# Mutating a minibinder against a CheW-like protein

The target was a CheW-like domain-containing protein from an unclassified Treponema.

Target sequence: MSGETSSGSVMLVVFAAGDSFMAFDARSVGEVIRVPAITKAYGAPPYVLGVVNLRGRIITVIDLEAKLALNRTEASDPRLLVIEERGGEAVGVYVPALRDVLEVDSSEILPVRADSNGGDADCVIGTLRREDILAAVLDPKRTLAA

Starting binder: SRREVREAKRELRRLFRLLLSISADAEGVEEEVEELRREKIATLATDNLERIKALYRKMVEFIRRVIHAN

Predicted structure:
Amino acid sequence: MSGETSSGSVMLVVFAAGDSFMAFDARSVGEVIRVPAITKAYGAPPYVLGVVNLRGRIITVIDLEAKLALNRTEASDPRLLVIEERGGEAVGVYVPALRDVLEVDSSEILPVRADSNGGDADCVIGTLRREDILAAVLDPKRTLAA
Amino acid sequence: SRREVREAKRELRRLFRLLLSISADAEGVEEEVEELRREKIATLATDNLERIKALYRKMVEFIRRVIHAN
């Protein structure tokens, strides 16, 4: 049994996606950068925008809205979220608008019910509820799975 | 505890990396970023958990200002 206390703070990178807000845990996000020039990768799935060269690293870039089949959000502050998983390759996640970086209490993140997937996506692990924002918190591994 | 201090220092370093990436192309913040870098170096030289946490919050507030300044 995991008796860990997770009542501490969680840092979230919050962005617009579809007609809503979404977030990743900032511990998975190595960098948040303006979108560099993307080299198209022919033959890749349609949600793959291509690759970028980030200081000598070749990073695959995915379009999050396309990956999750969401409506298109107007790109008012487009960013590349560089997701870094231990032992894995970094992946760039294109989002149309960075919204905020928030330190929240873990109690503000309502877990997804185990008996249903909430009808939306199997990559959502919780919902941030704040007075002025409601955001789906995504599991980066499940979000980026092919 | 010493574990708490080590973990807080690790989180402060990670947050500063994120801060640099978010603010890299922001106008007019370069001096404030360098000031935060100097504070980070001084703070990491201590084992003062409260000082580490205070700088962490200051960095979060700076990041939010940059994002919201648009």

All structures and effects on binding here are a prediction model's presumably sensible guesses, and none was measured.

Round 1. The double mutation Ser21→Arg/Ile63→Ser was predicted to diminish binding sharply. In the starting binder, Ser21 on helix 1 lay against target Glu31 and hydrogen-bonded to the backbone of target Val32, while Ile63 on helix 3 touched target Val101. The variant could not be placed reliably. Crowding by arginine or the loss of a hydrophobic contact could have been responsible.

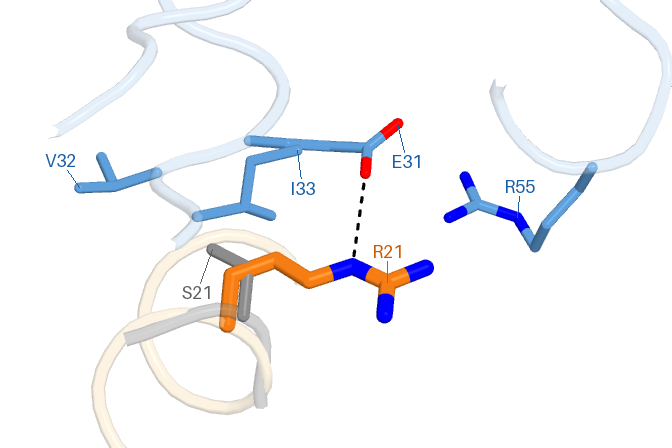
Ser21→Arg near target Glu31, Val32, Ile33 and Arg55, with the old side chain gray, the new one orange and target residues blue. Dashes in these pictures mark polar contacts in a single prediction; the discussion ignores those that don't recur across predictions.

Round 2. Ser21→Ala/Asp25→Trp was computed to be strongly unfavorable. Alanine removed the serine hydroxyl near the backbone of target Val32, and tryptophan replaced an acidic loop residue that had rested against target Arg34. No dependable binding arrangement emerged, perhaps because both sites suited small polar groups.

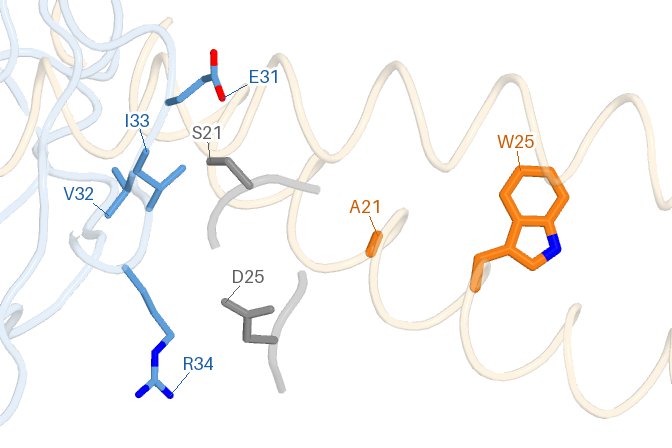
Ser21→Ala/Asp25→Trp laid onto the earlier pose, beside target Glu31, Val32, Ile33 and Arg34.

Round 3. With Arg17→Met/Ile22→Leu/Ile67→Leu, predicted binding diminished greatly. Binder Arg17 had formed salt bridges with target Glu31 and Glu84, which neutral methionine could not reproduce. Ile22 had touched target Val32, and Ile67 had covered target Leu98, Asp100 and Val101. The new complex was too uncertain to separate lost charge from altered shape, and the starting design remained the incumbent.

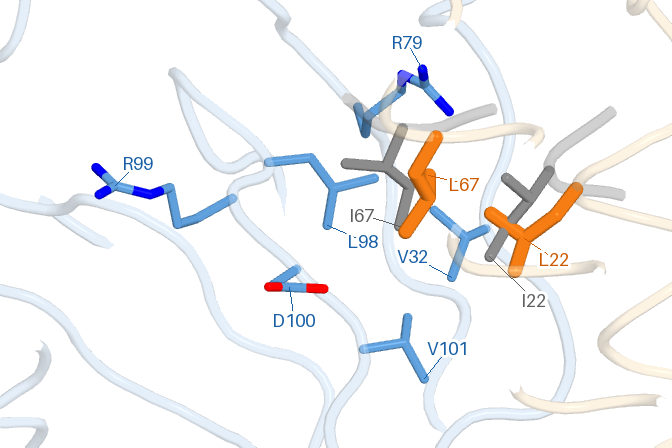
Ile67→Leu and Ile22→Leu with target Val32, Arg79 and Leu98 through Val101.

Round 4. Arg57→His, on helix 3, was predicted to boost binding. Arginine had only grazed target Glu103, whereas histidine formed a hydrogen bond to it. The shorter side chain apparently placed its polar group better, which may have mattered more than carrying an opposite charge. This variant became the incumbent.

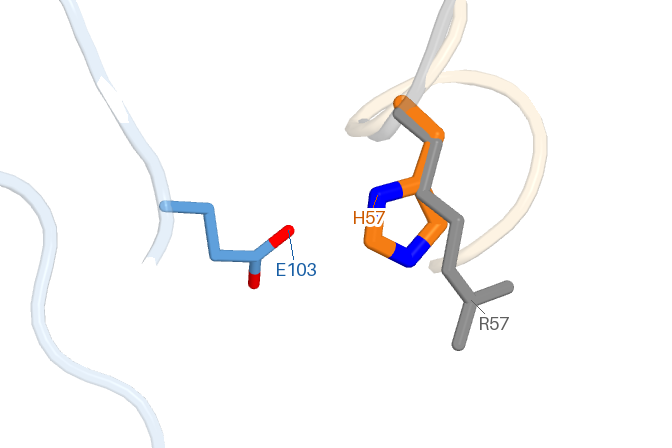
Arg57→His beside target Glu103.

Round 5. Arg64→Leu came out as highly unfavorable in the computation. From helix 3, Arg64 had made a salt bridge with target Asp100 and leaned on target Leu102. The leucine variant had no credible placement, suggesting that hydrocarbon alone could not stand in for a polar interaction here.

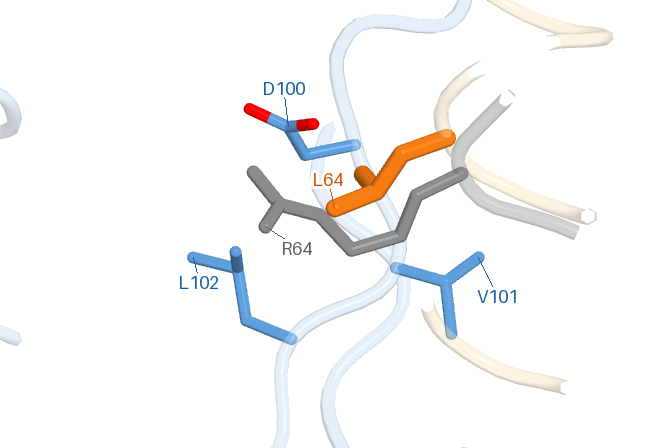
Arg64→Leu with target Asp100, Val101 and Leu102.

Round 6. Leu18→Ile/Ile22→Lys/Arg64→Lys was predicted to diminish binding severely. Binder Leu18 and Ile22 had rested on target Glu31 and Val32, respectively. The mutations changed the branching of the first, put a charge on the second and shortened the partner of target Asp100. Any of these might have contributed, but the model gave no trustworthy complex to inspect.

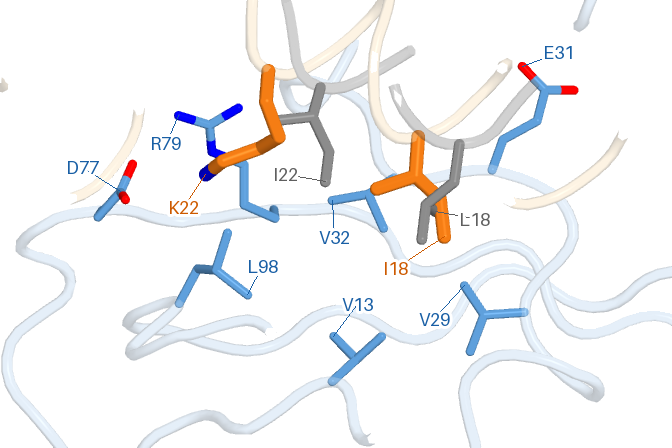
Leu18→Ile and Ile22→Lys among target residues including Val13, Val29, Glu31 and Val32.

Round 7. On its own, Leu18→Gly was computed to be very unfavorable. It deleted the side chain that had lain against target Glu31, and the binder's position became uncertain. Glycine also tends to destabilize helices, so the cost may have combined lost packing with a looser helix 1.

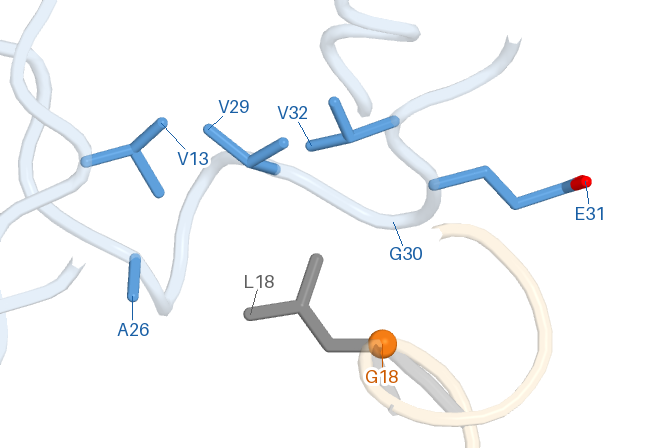
Leu18→Gly laid onto the earlier pose, with target Val13, Ala26 and Val29 through Val32.

Round 8. Leu18→Arg/Ile22→Trp/His57→Tyr greatly diminished predicted binding. The binder shifted, with Arg18 meeting target Met11 and Ala26. Trp22 spread across a patch including target Val13, Val32 and Val101 and hydrogen-bonded to the backbone of target Val29 and Gly30. However, Tyr57 touched target Glu103 without histidine's hydrogen bond, Arg17 lost its salt bridge to target Glu84, and Ser21 left target Glu31. The new contacts apparently did not make up for those displaced.

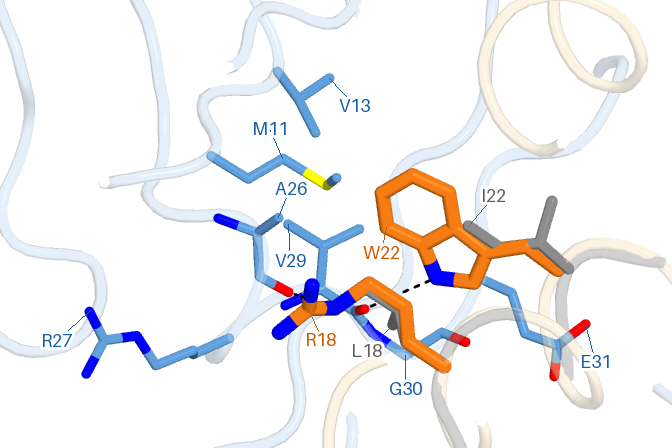
Ile22→Trp and Leu18→Arg near target Met11, Val13, Ala26 and Val29 through Glu31, with the old binder laid onto the new pose.

Round 9. Arg64→Gly was predicted to diminish binding by a wide margin. Glycine only brushed target Asp100, giving up both the salt bridge and the contact with target Leu102. Like the leucine substitution, it pointed to a need for a side chain capable of polar bonding, though helix flexibility may also have contributed.

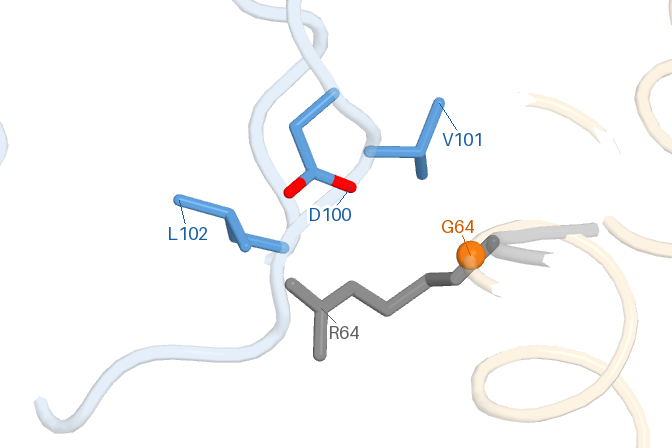
Arg64→Gly opposite target Asp100, Val101 and Leu102.

Round 10. Leu18→Ile/Arg64→Lys/Ile67→Leu was computed to be deeply unfavorable. In the incumbent, these positions met target Glu31, Asp100 and the stretch from Leu98 to Val101, respectively. Each mutation preserved chemical class, yet no convincing complex remained. Exact shape or reach probably mattered at one or more of the three sites.

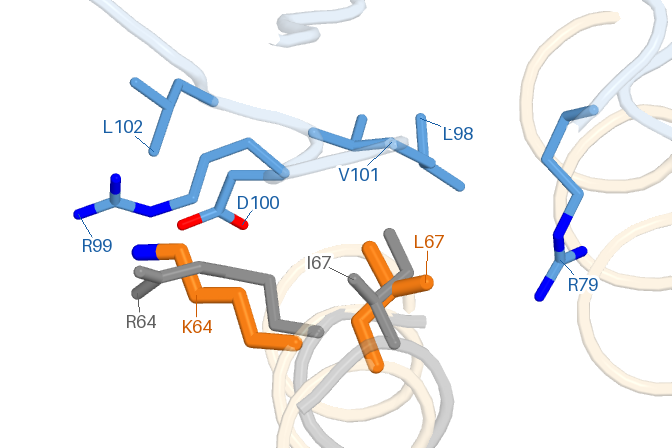
Ile67→Leu and Arg64→Lys with target Arg79 and Leu98 through Leu102.

Round 11. His68→Asn, near the end of helix 3, was predicted to diminish binding steeply. Histidine had hydrogen-bonded to target Asp100, while asparagine kept no lasting contact with the target. An amide can also donate hydrogen bonds, but this one was plausibly too short to span the gap.

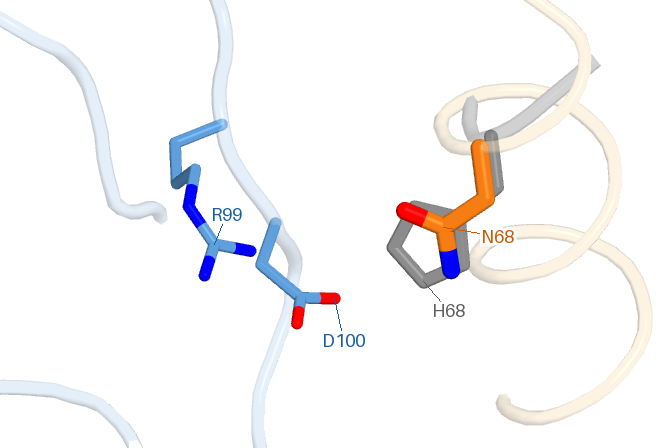
His68→Asn near target Arg99 and Asp100.

Round 12. For Ser21→Lys, the computed effect was strongly unfavorable. Serine had sat against target Glu31, bonded to the backbone of target Val32, and with lysine the binder found no reliable placement. This single mutation suggested that a close approach to the target strand left little room for a long side chain, even one attracted to glutamate.

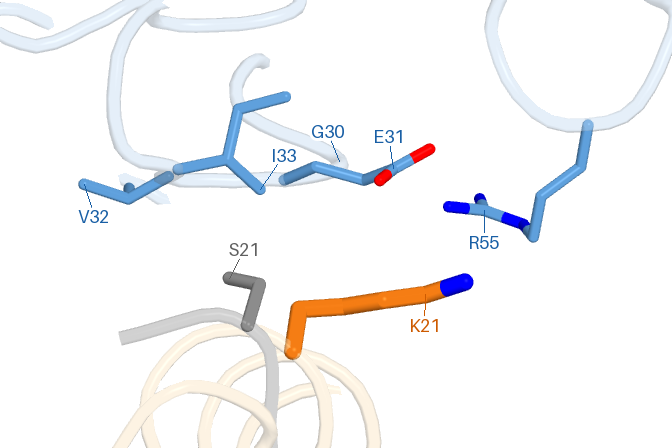
Ser21→Lys with target Gly30 through Ile33 and Arg55.

Round 13. Lys40→Val/Ile63→Met was computed to be favorable. Position 40, on helix 2, made no persistent target contact before or after. Met63 touched target Val101 as isoleucine had, and binder Arg64 gained a hydrogen bond to that valine's backbone. Flexible methionine may have let helix 3 settle better, although neither mutation was tested alone. Both were carried forward.

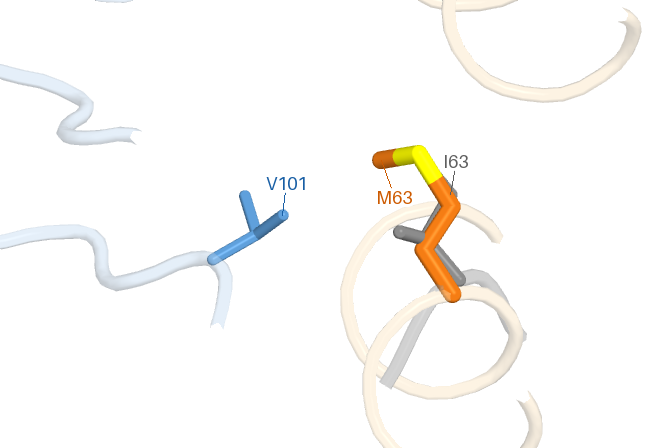
Ile63→Met beside target Val101.

Round 14. Leu15→Ala/Glu31→Gly/Tyr56→Phe was predicted to boost binding. On helix 1, Ala15 nestled against target Met11, which leucine had hardly touched. On helix 3, Phe56 kept tyrosine's contacts with target Met11 and Glu103, and Arg64 picked up contact with target Leu102. The binder's own position 31, on helix 2, stayed out of the interface. Trimming the side chains around the target methionine may have improved the fit, but the gain belonged to the trio, which entered the incumbent together.

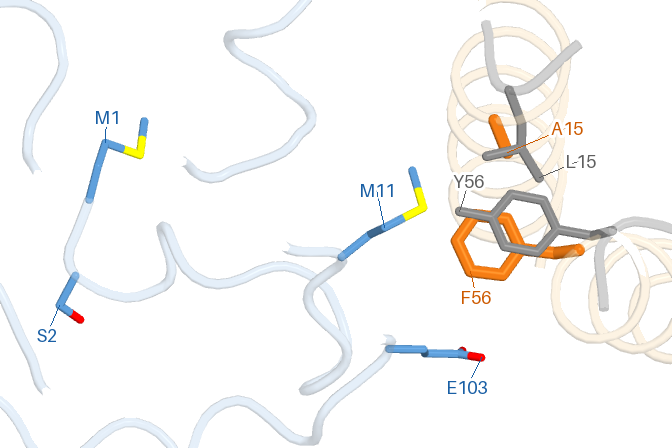
Tyr56→Phe and Leu15→Ala with target Met1, Ser2, Met11 and Glu103.

Round 15. Arg14→Tyr/His68→Asn was computed to be unfavorable. Tyr14 on helix 1 lay against target Arg27, as arginine had. Asn68 lost the hydrogen bond to target Asp100 and merely skimmed target Arg99, while binder Leu18 slipped off target Glu31. Round 11 made the asparagine the likelier cause, leaving tyrosine's own effect unresolved.

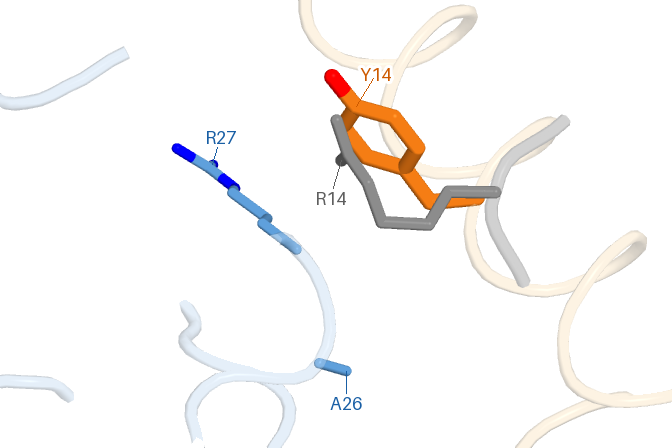
Arg14→Tyr near target Ala26 and Arg27.

Round 16. Glu11→Leu left predicted binding essentially unchanged. In the incumbent, this helix 1 glutamate made only glancing contact with target Arg27, and leucine was similarly loose against target Ser9, Met11 and Arg27. Binder Arg14 gained contact with target Ala26 and a hydrogen bond to the backbone of target Val29, without evident benefit. The mutation was not kept.

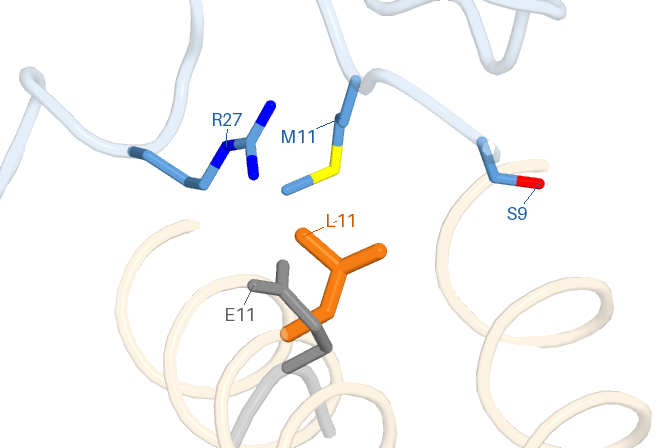
Glu11→Leu with target Ser9, Met11 and Arg27.

Round 17. Leu18→Met/Ile67→Met/His68→Tyr was predicted to diminish binding heavily. Met18 traded target Glu31 for a broader hydrophobic patch including Met11, Val13 and Val32. Met67 still covered target Leu98 through Val101, and Tyr68 retained the hydrogen bond to target Asp100. Binder Arg64 lost its contact with target Leu102, but the contacts did not explain so large a drop.

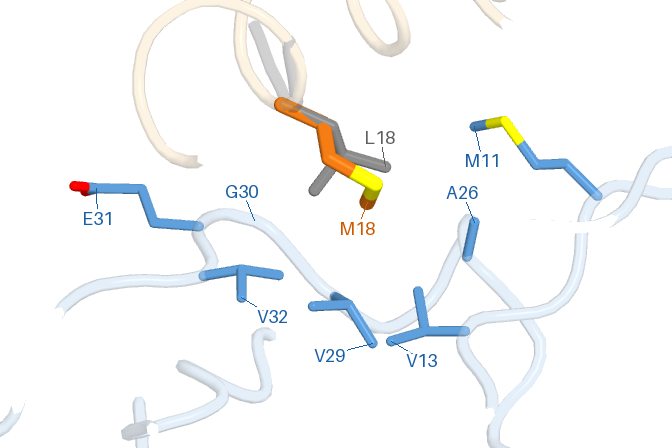
Leu18→Met among target Met11, Val13, Ala26 and Val29 through Val32.

Round 18. Glu7→Ala/Arg64→Asn/Asn70→Gln was computed to be roughly neutral. Position 7 stayed clear of the target, and Gln70 settled against target Asp77. Asn64 gave up salt bridges to target Asp100 and Glu131 but hydrogen-bonded to the backbone of target Val101. Elsewhere, binder Met63 gained contact with that valine as Ile67 lost it, and Asp25 parted from target Arg34. The gains may have offset the losses, so a charge at position 64 seemed replaceable in this setting. The incumbent stayed.

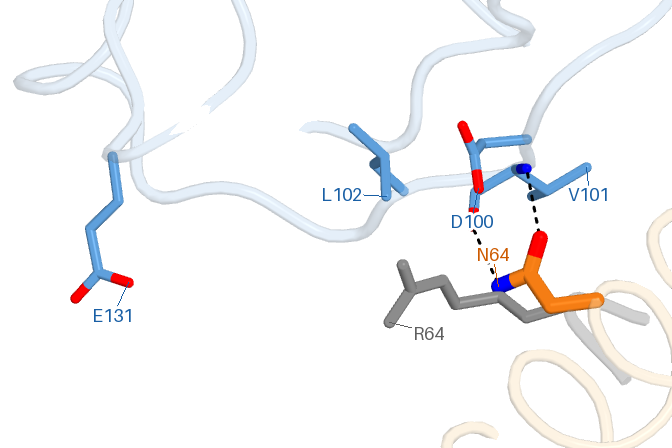
Arg64→Asn with target Asp100, Val101, Leu102 and Glu131.

The best design came from round 14 and was predicted to bind far better than the start, with a confidently modelled interface. It carried Leu15→Ala/Glu31→Gly/Lys40→Val/Tyr56→Phe/Arg57→His/Ile63→Met.

Final binder: SRREVREAKRELRRAFRLLLSISADAEGVEGEVEELRREVIATLATDNLERIKALFHKMVEFMRRVIHAN

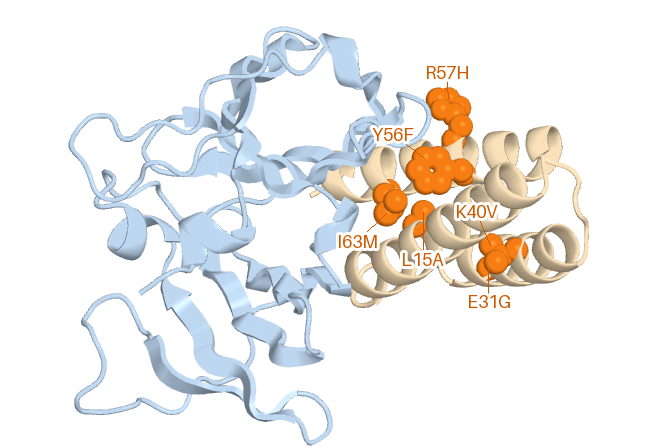
The whole final complex, with the target pale blue, the binder pale orange and side chains that differ from the start as orange spheres.

The predictions favored a binder that laid helix 1 along target Val29 to Val32 and helix 3 along target Leu98 to Glu103. On the first side, they favored a small polar serine at binder position 21 for the backbone of target Val32, flanked by hydrophobic Leu18 and Ile22, with acidic Asp25 facing target Arg34. Around target Met11, the preferred design used small Ala15 and aromatic Phe56, though these were only tested together.

On helix 3, the predictions favored histidines at positions 57 and 68, hydrogen-bonded to target Glu103 and Asp100, and hydrophobic Val60, Met63 and Ile67 near target Val101. Position 64 appeared to need polar bonding, supplied by arginine or, in one combination, asparagine. The clearest things to avoid were glycine at 18, lysine at 21, leucine or glycine at 64, and asparagine at 68. Combinations that reshaped Leu18, Ile22 or Ile67 also fared poorly in the predictions, even when they conserved chemistry or added contacts.